# Tuning a minibinder against a barstar domain

The binder covers a largely nonpolar surface of its target, a barstar (barnase inhibitor) domain-containing protein from Pseudonocardiaceae. The site combines a helix, several strands and neighboring loops, and includes a few charged side chains. The binder is a helical minibinder of 74 residues.

Target sequence: MWATPGIIVLPWDQGIAAIDAVPPQGVIAVARIDGAAAGSEDELFGQFSDALRFPAYFGWNWDALSDCLRDLNWLPADRYLVVVEEPMRLLGGDAEGRRTLLGILGRAAREWANPLGRPGNAGVPFRTVLLAAEADVEALRTELRG

Starting binder: MLKELLKKNRESLEFFIETGRIPLSAIFYAKKLKEIMGSEFAEELVRSFPNGMTIKEAEEKLKKVEELEKEAEQ

Folding the sequences together gives this model.
Amino acid sequence: MWATPGIIVLPWDQGIAAIDAVPPQGVIAVARIDGAAAGSEDELFGQFSDALRFPAYFGWNWDALSDCLRDLNWLPADRYLVVVEEPMRLLGGDAEGRRTLLGILGRAAREWANPLGRPGNAGVPFRTVLLAAEADVEALRTELRG
Amino acid sequence: MLKELLKKNRESLEFFIETGRIPLSAIFYAKKLKEIMGSEFAEELVRSFPNGMTIKEAEEKLKKVEELEKEAEQ
Repeated sequence: MWATPGIIVLPWDQGIAAIDAVPPQGVIAVARIDGAAAGSEDELFGQFSDALRFPAYFGWNWDALSDCLRDLNWLPADRYLVVVEEPMRLLGGDAEGRRTLLGILGRAAREWANPLGRPGNAGVPFRTVLLAAEADVEALRTELRG
Repeated sequence: MLKELLKKNRESLEFFIETGRIPLSAIFYAKKLKEIMGSEFAEELVRSFPNGMTIKEAEEKLKKVEELEKEAEQ
């Protein structure tokens, strides 16, 4: 049984602790997504596009988001981090929409860990941190296990 | 030491604004700046580099670092 890979849930005041283990050399790309401000798909896609400098050909749909997160050739980094604030408010609290996003993020993490066409090369960490209110942490962790 | 740490933090912000990426050393230099200054701004930098910034937020922080650099010249 595989939980959704590369995604962890922390109380909102612990985001810094997740980064303390990062090596001191190289570059990281960090996308901060504000769930409170991502009430629609267009708002969510816009935040990803702005945070990760998506190219003009971005198609503004779920498949396009997934493709861009698996590509990122315009933003080469040694590690990618997505930080989602207030994840329970994403897409107006739509649990199905939240699951769609988390599935896309999990697939990206899996593919970056084992990049196609480069057997034997180390993968690139692609991780997502959900920063949630204390009351929501366990519910989200249960959702990620299901 | 303060002047050098302020310069390193300015360079990290400039790199982010230009490229969309953070040098991982930026987190180290922000923590060192916090150890010396102990200010709310330095604590804000320590959180901002690893948690992400918009370009506008980074530009605001850059102006503050430049202001602090001028003060350190005295």

All structures here are models, and every gain, loss or preservation of binding is computed rather than measured. Each round mutates the parent, the best design so far. Mutations always refer to the binder.

## 1. P23I/E57K

Binder P23 grazes target G26 and V27, while binder E57 forms a salt bridge with target R32. The variant greatly underperforms in silico and has no reliable docked structure. Lysine would confront the arginine with like charge, and losing proline may loosen the binder loop; either could be responsible.

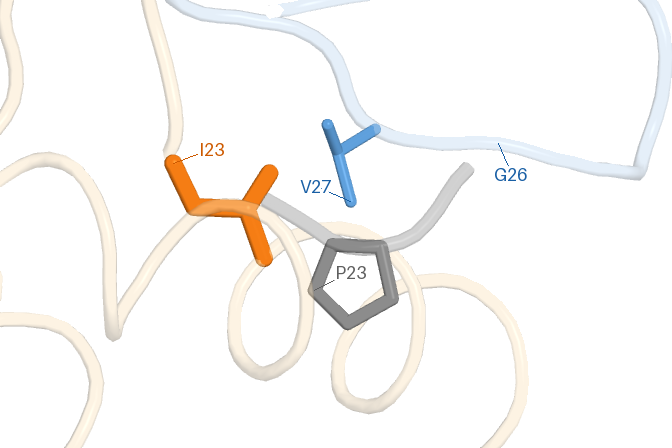
P23I overlaid on the parent's pose near target G26 and V27, with the old side chain gray, the new one orange and target residues blue. Each close-up shows one of several predicted models, with close polar atoms joined by dashes; the description keeps to bonds found in a majority of the models.

## 2. T19V/I55D

Binder T19 lies at the fringe of target R53 and L75, and binder I55 rests against that same arginine. The calculation strongly disfavors the pair. No dependable pose emerges, and the parent's contacts do not explain so large a loss.

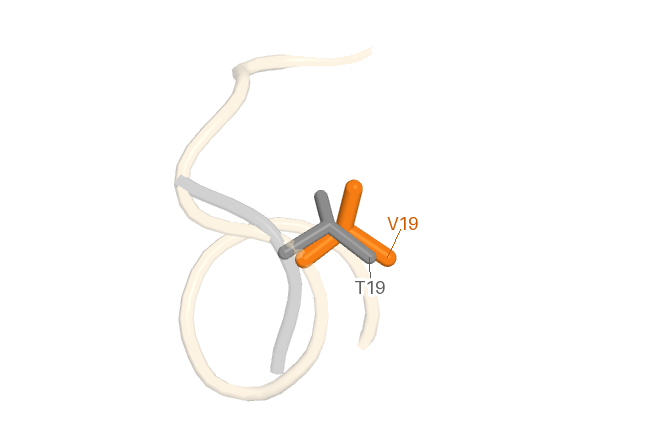
T19V overlaid on the parent's pose, with no target residue near enough to draw.

## 3. T19V/I22V/P23L/K31R

Alongside the lightly engaged T19 and P23, this round alters I22, which packs against target I28 and hydrogen-bonds to its backbone, and K31, which pairs with target D20. The set is predicted to be highly deleterious, leaving the binder without a credible placement. The substitutions at 22 and 31 are conservative, but those at 19 and 23 could disturb the loop's shape.

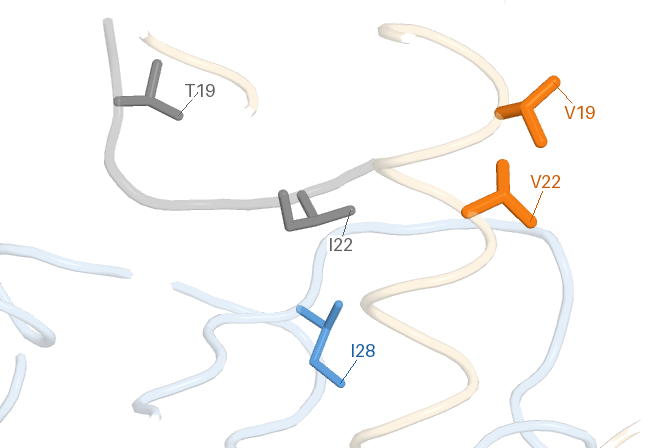
I22V and T19V overlaid on the parent's pose, with target I28.

## 4. G20N/R21E/K31Y/P50G

Binder R21 lies against target V27 and L75 and hydrogen-bonds to the backbone of P76. Binder K31 has its salt bridge, whereas G20 and P50 make only glancing contacts. This variant falls far below the parent in silico. It docks differently, with binder Y31 against target R32 and the other new residues making no lasting contact. Losing both the arginine's hydrogen bond and the salt bridge plausibly releases the original pose.

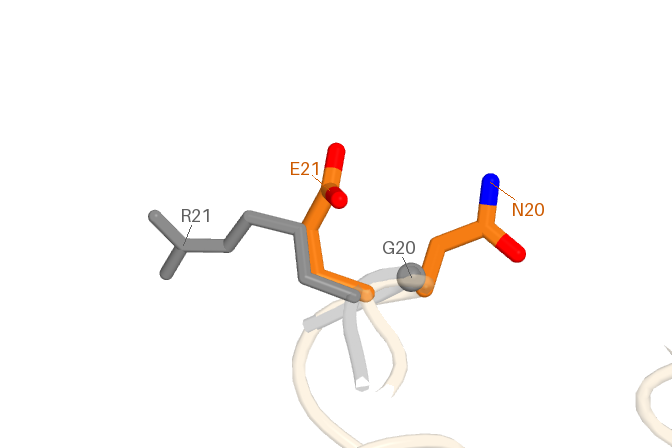
R21E and G20N with the old binder overlaid on the new pose, and no target residue near enough to draw.

## 5. G20F/L24F

Binder G20 skirts target A29, R53 and L75. Binder L24 nestles among target V22, G26, V27 and I28, and its backbone hydrogen-bonds to G26. The double mutation is heavily disfavored by the calculation, which cannot place it with confidence. Aromatic rings may crowd a loop that runs close to the target's main chain.

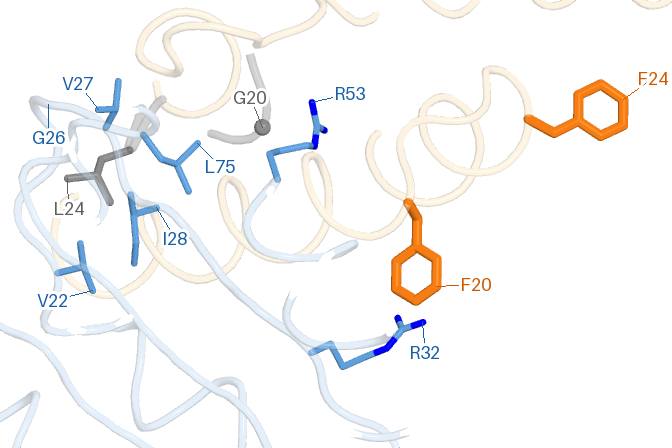
L24F and G20F overlaid on the parent's pose, with target residues including V22, I28, R53 and L75.

## 6. P23D/L24Y/S25V/L45F

Binder P23 and L24 sit beside target G26, S25 shares a backbone hydrogen bond with target P24, and L45 has no persistent contact. A large loss of binding is predicted, and the pose is uncertain. Bulk at position 24 is again a suspect, as is removal of the proline.

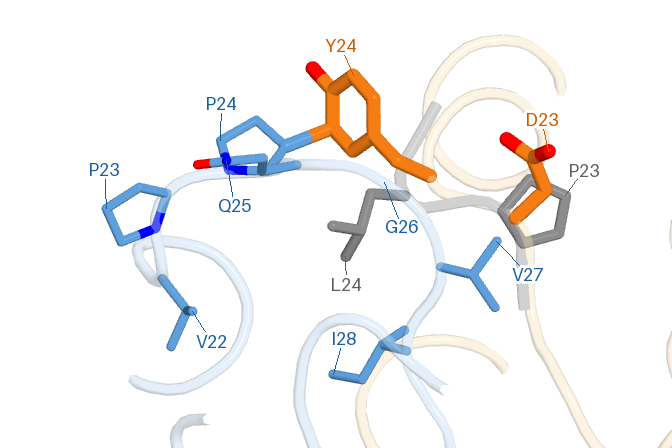
L24Y and P23D beside target residues V22 through I28.

## 7. L24G/N51L

Binder L24 supplies both side-chain packing and the backbone bond to target G26, while N51 only brushes target G15, I16, V30, R32 and V83. The variant outperforms the parent in silico and replaces it.

Binder G24 retains the backbone bond, suggesting that the leucine side chain was dispensable. Binder L51 now packs against target I16, I19 and V83, a nonpolar patch suited to leucine, and binder R21 gains contact with target A29. The shares of the two mutations cannot be separated.

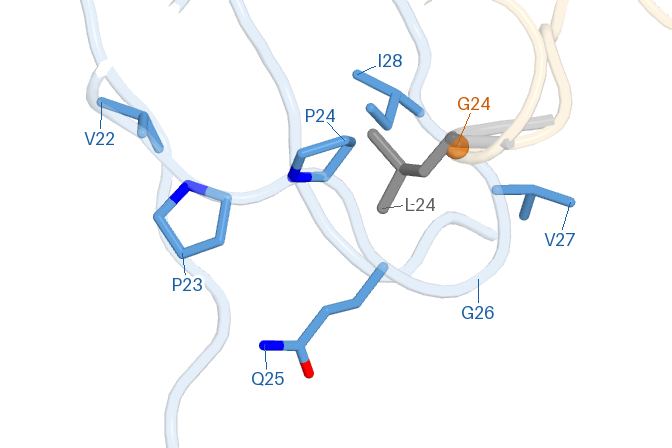
L24G beside target residues V22 through I28.

## 8. F16L/R21K/F49E/E57R

Binder F16 hydrogen-bonds through its backbone to target R53, and F49 grazes target V30. Binder R21 spans target V27, A29 and L75 and bonds to P76, while E57 pairs with target R32. The calculation strongly disfavors this set and finds no trustworthy pose. Lysine may not reproduce arginine's reach and hydrogen bonding, and R57 would oppose the target's positive charge.

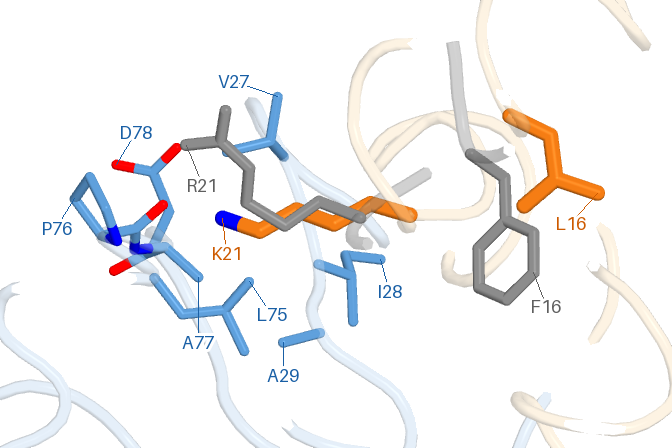
R21K and F16L overlaid on the parent's pose, with target residues including V27, A29, L75 and P76.

## 9. T19N/P23S/L51I/E60L

Binder L51 occupies the patch formed by target I16, I19 and V83; T19 and P23 are peripheral, and E60 makes no sustained contact. Together the mutations are predicted to be severely deleterious, with docking unresolved. Isoleucine preserves nonpolar character, so the changes at 19 and 23, both altered in earlier losses, may matter more.

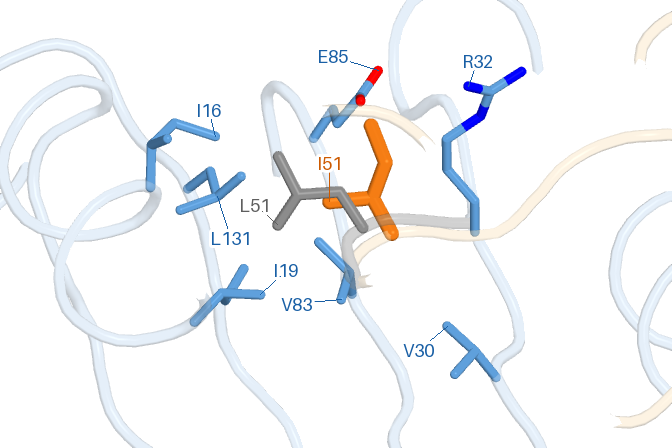
L51I with target residues including I16, I19, V30 and V83.

## 10. R21S/F28H

Binder R21 bridges the target's strand at V27 and A29 and its loop at L75 and P76, whereas F28 does not steadily touch the target. The pair underperforms by a wide margin in silico. Binder S21 only skims the arginine's former partners, H28 remains unengaged, and L51 loses target I19. Serine is probably too short for this site, although H28 could affect the binder's fold.

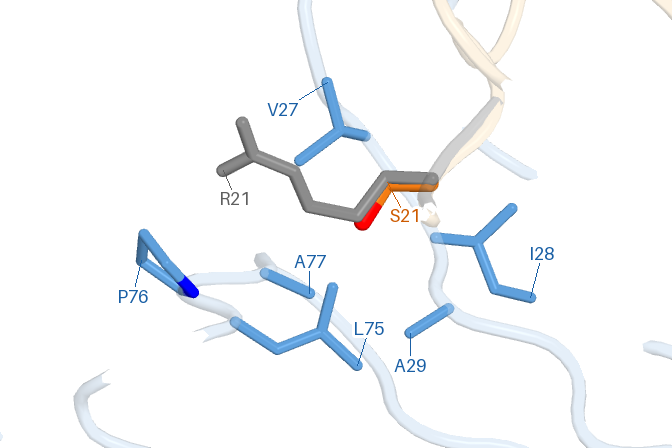
R21S with target V27, I28, A29, L75, P76 and A77.

## 11. K31P/L51A

Binder K31 pairs with target D20, and L51 covers target I16, I19 and V83. The prediction is a steep decline, without a convincing complex. Proline removes the charge and probably distorts the binder's second helix, while alanine offers little to the nonpolar patch.

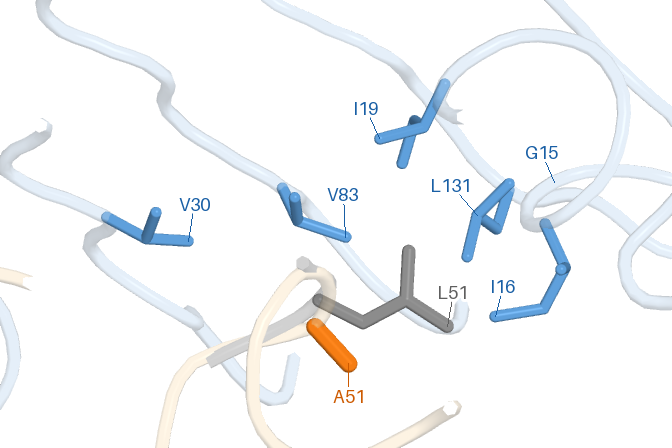
L51A overlaid on the parent's pose, with target residues including I16, I19 and V83.

## 12. F15H/F16L/R47N/P50E

In the parent, F15, R47 and P50 rest on target V27, I16 and I19, respectively, and the backbone of F16 bonds to target R53. This combination is sharply disfavored by the calculation.

Binder H15 and L16 retain only faint contacts, N47 disengages, and L51 loses target I19 and V83. Binder E50 reaches target I16 but approaches the like-charged D20. Repulsion and thinner packing likely outweigh a new contact between binder R21 and target I28.

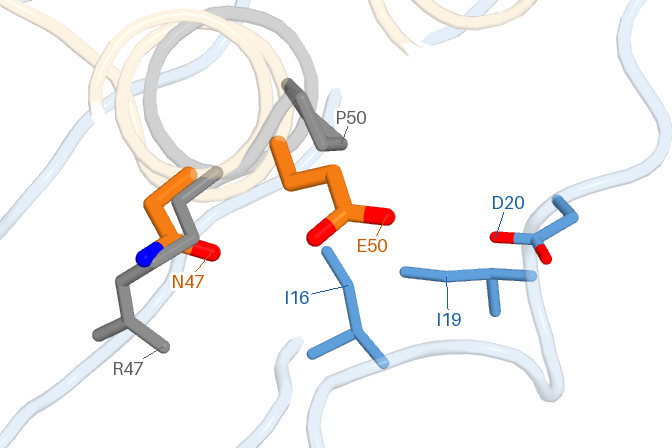
P50E and R47N with target I16, I19 and D20.

## 13. F16Y/S25W/P50A/I55E

Binder F16 bonds to target R53 through its backbone, and I55 leans on the same residue. Binder P50 contacts target I19, while S25 has no stable contact in this parent. The set is predicted to be beneficial and becomes the new parent.

Binder Y16 keeps the backbone bond. Binder W25 packs against target P24, a natural partner for an aromatic ring, and forms a backbone hydrogen bond with it. Binder A50 and E55 touch the target only lightly, but V46 now meets target I16. The tryptophan is a plausible contributor, though its effect is not isolated.

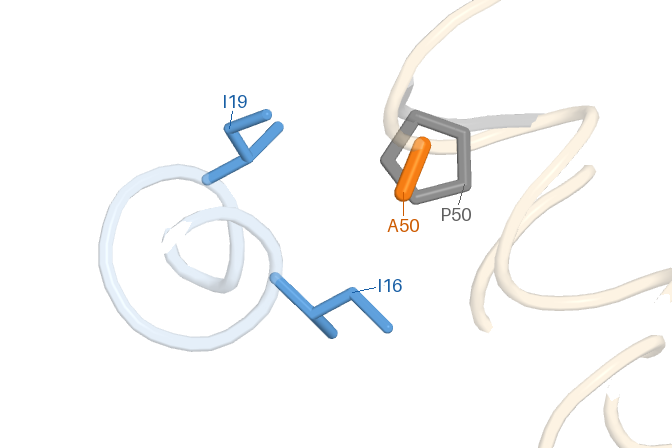
P50A with target I16 and I19.

## 14. K31R/L51N

Binder K31 pairs with target D20, and L51 now contacts target G15, I16, I19 and V83. The pair is predicted to be roughly neutral, so the parent stays. Arginine preserves the salt bridge, while N51 keeps packing only against target V83. On target I16, binder A50 gains contact as R47 loses it. Leucine at 51 thus appears nonessential in this background, although the two mutations could offset each other.

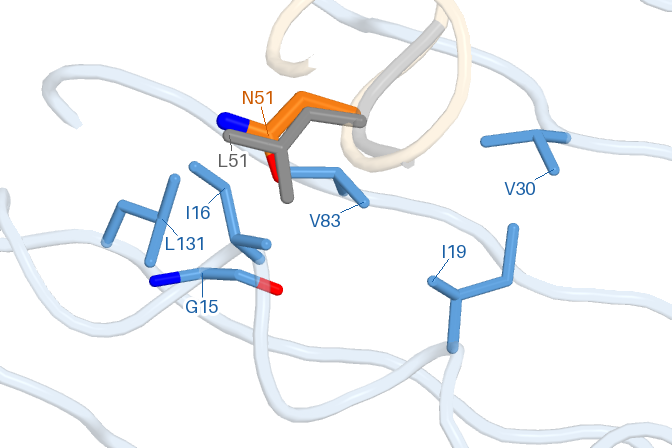
L51N with target residues including G15, I16, I19 and V83.

## 15. R21F/F49M

Binder R21 packs across target V27, A29, L75 and P76 and hydrogen-bonds to the last; F49 is marginally in contact with target V30. The variant fares far worse in silico and cannot be reliably docked. Phenylalanine cannot donate the side-chain hydrogen bond, which suggests that nonpolar bulk alone is insufficient, though M49 may also contribute.

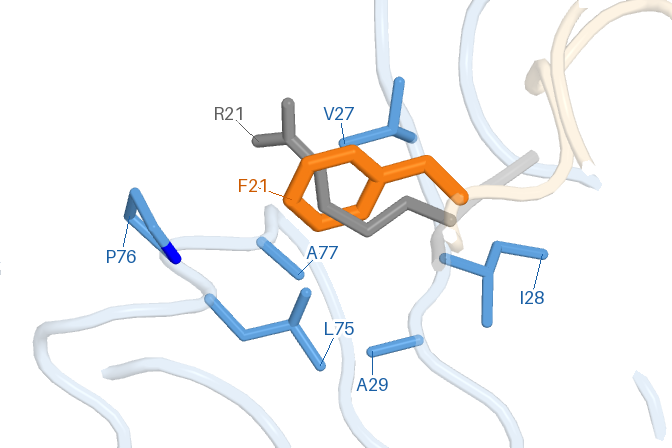
R21F with target V27, I28, A29, L75, P76 and A77.

## 16. F15W/I17M/G24K/M53W

Binder F15 rests on target V27, and M53 brushes target R32. The backbones of binder I17 and G24 bond to target R53 and G26, respectively. The calculation disfavors these mutations heavily, yielding no secure pose. Larger side chains may obstruct close backbone approach, but leucine once fitted at 24, so size alone is an incomplete explanation.

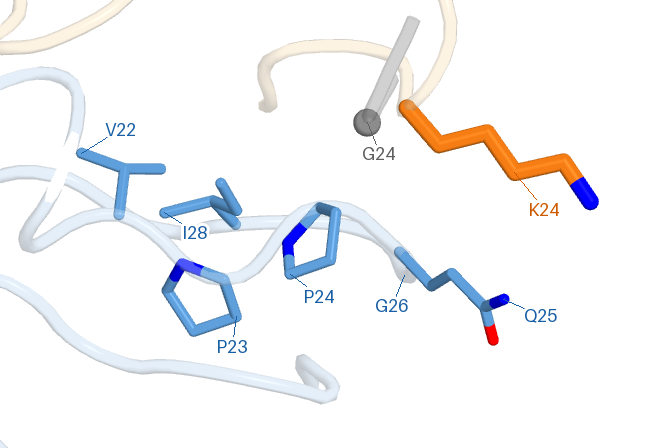
G24K with target V22, P23, P24, Q25, G26 and I28.

## 17. F15S/I22P/I27F/A50R

Binder F15, I22 and I27 pack against target V27, I28 and V22, respectively, with I22 also bonding to the backbone of I28. Binder A50 sits lightly beside target I16, I19, V30 and L81. The changes are predicted to be strongly deleterious, and no well-defined complex results. Proline lacks an amide hydrogen and could break the backbone pairing, while arginine would put bulk and charge into nonpolar surroundings.

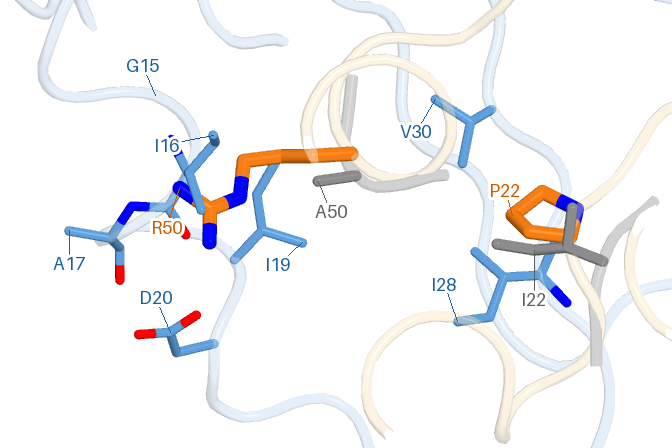
A50R and I22P overlaid on the parent's pose, with target residues including I16, I19, I28 and V30.

## What the predictions favor

The best design is that of round 13, carrying F16Y/L24G/S25W/P50A/N51L/I55E. It greatly outperforms the starting binder in silico, and its interface is modelled with confidence.

Final binder: MLKELLKKNRESLEFYIETGRIPGWAIFYAKKLKEIMGSEFAEELVRSFALGMTEKEAEEKLKKVEELEKEAEQ

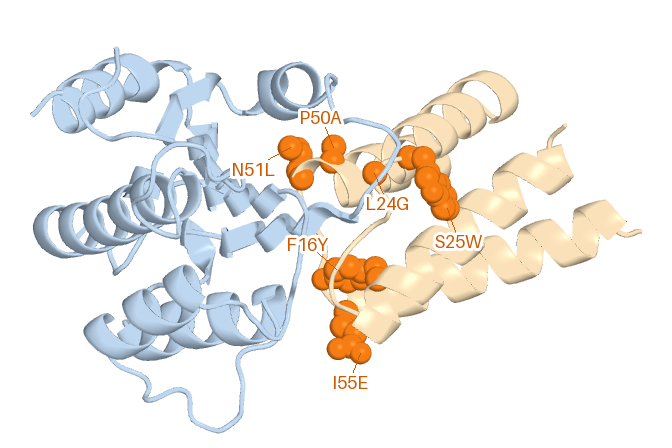
The final complex, with the target pale blue, the binder pale orange and side chains that differ from the start as orange spheres.

Since mutations were always combined, preferences at individual positions are inferences. The predictions favor a binder loop whose backbone, at positions 22, 24 and 25, hydrogen-bonds to target I28, G26 and P24. Isoleucine at 22, glycine at 24 and tryptophan at 25 suit this arrangement. Arginine at 21 supplies both packing and a hydrogen bond to target P76, and every variant replacing it is strongly disfavored.

Around this loop, the models favor binder F15 on target V27, binder I27 on target V22, and backbone bonds from binder 16 and 17 to target R53. The patch around target I16, I19 and V83 accommodates binder V46, R47 and L51 with a small residue at 50, although asparagine at 51 is tolerated. Charges are best complemented, with lysine or arginine at binder 31 facing target D20 and glutamate at 57 facing target R32.

The predictions argue against positive charge at binder 57, charged residues at 50, aromatics or lysine at 24, and proline at 22 or 31. They also favor leaving binder T19, G20 and P23 intact: these hardly contact the target, yet every variant altering them fares much worse, perhaps because they shape the binding loop.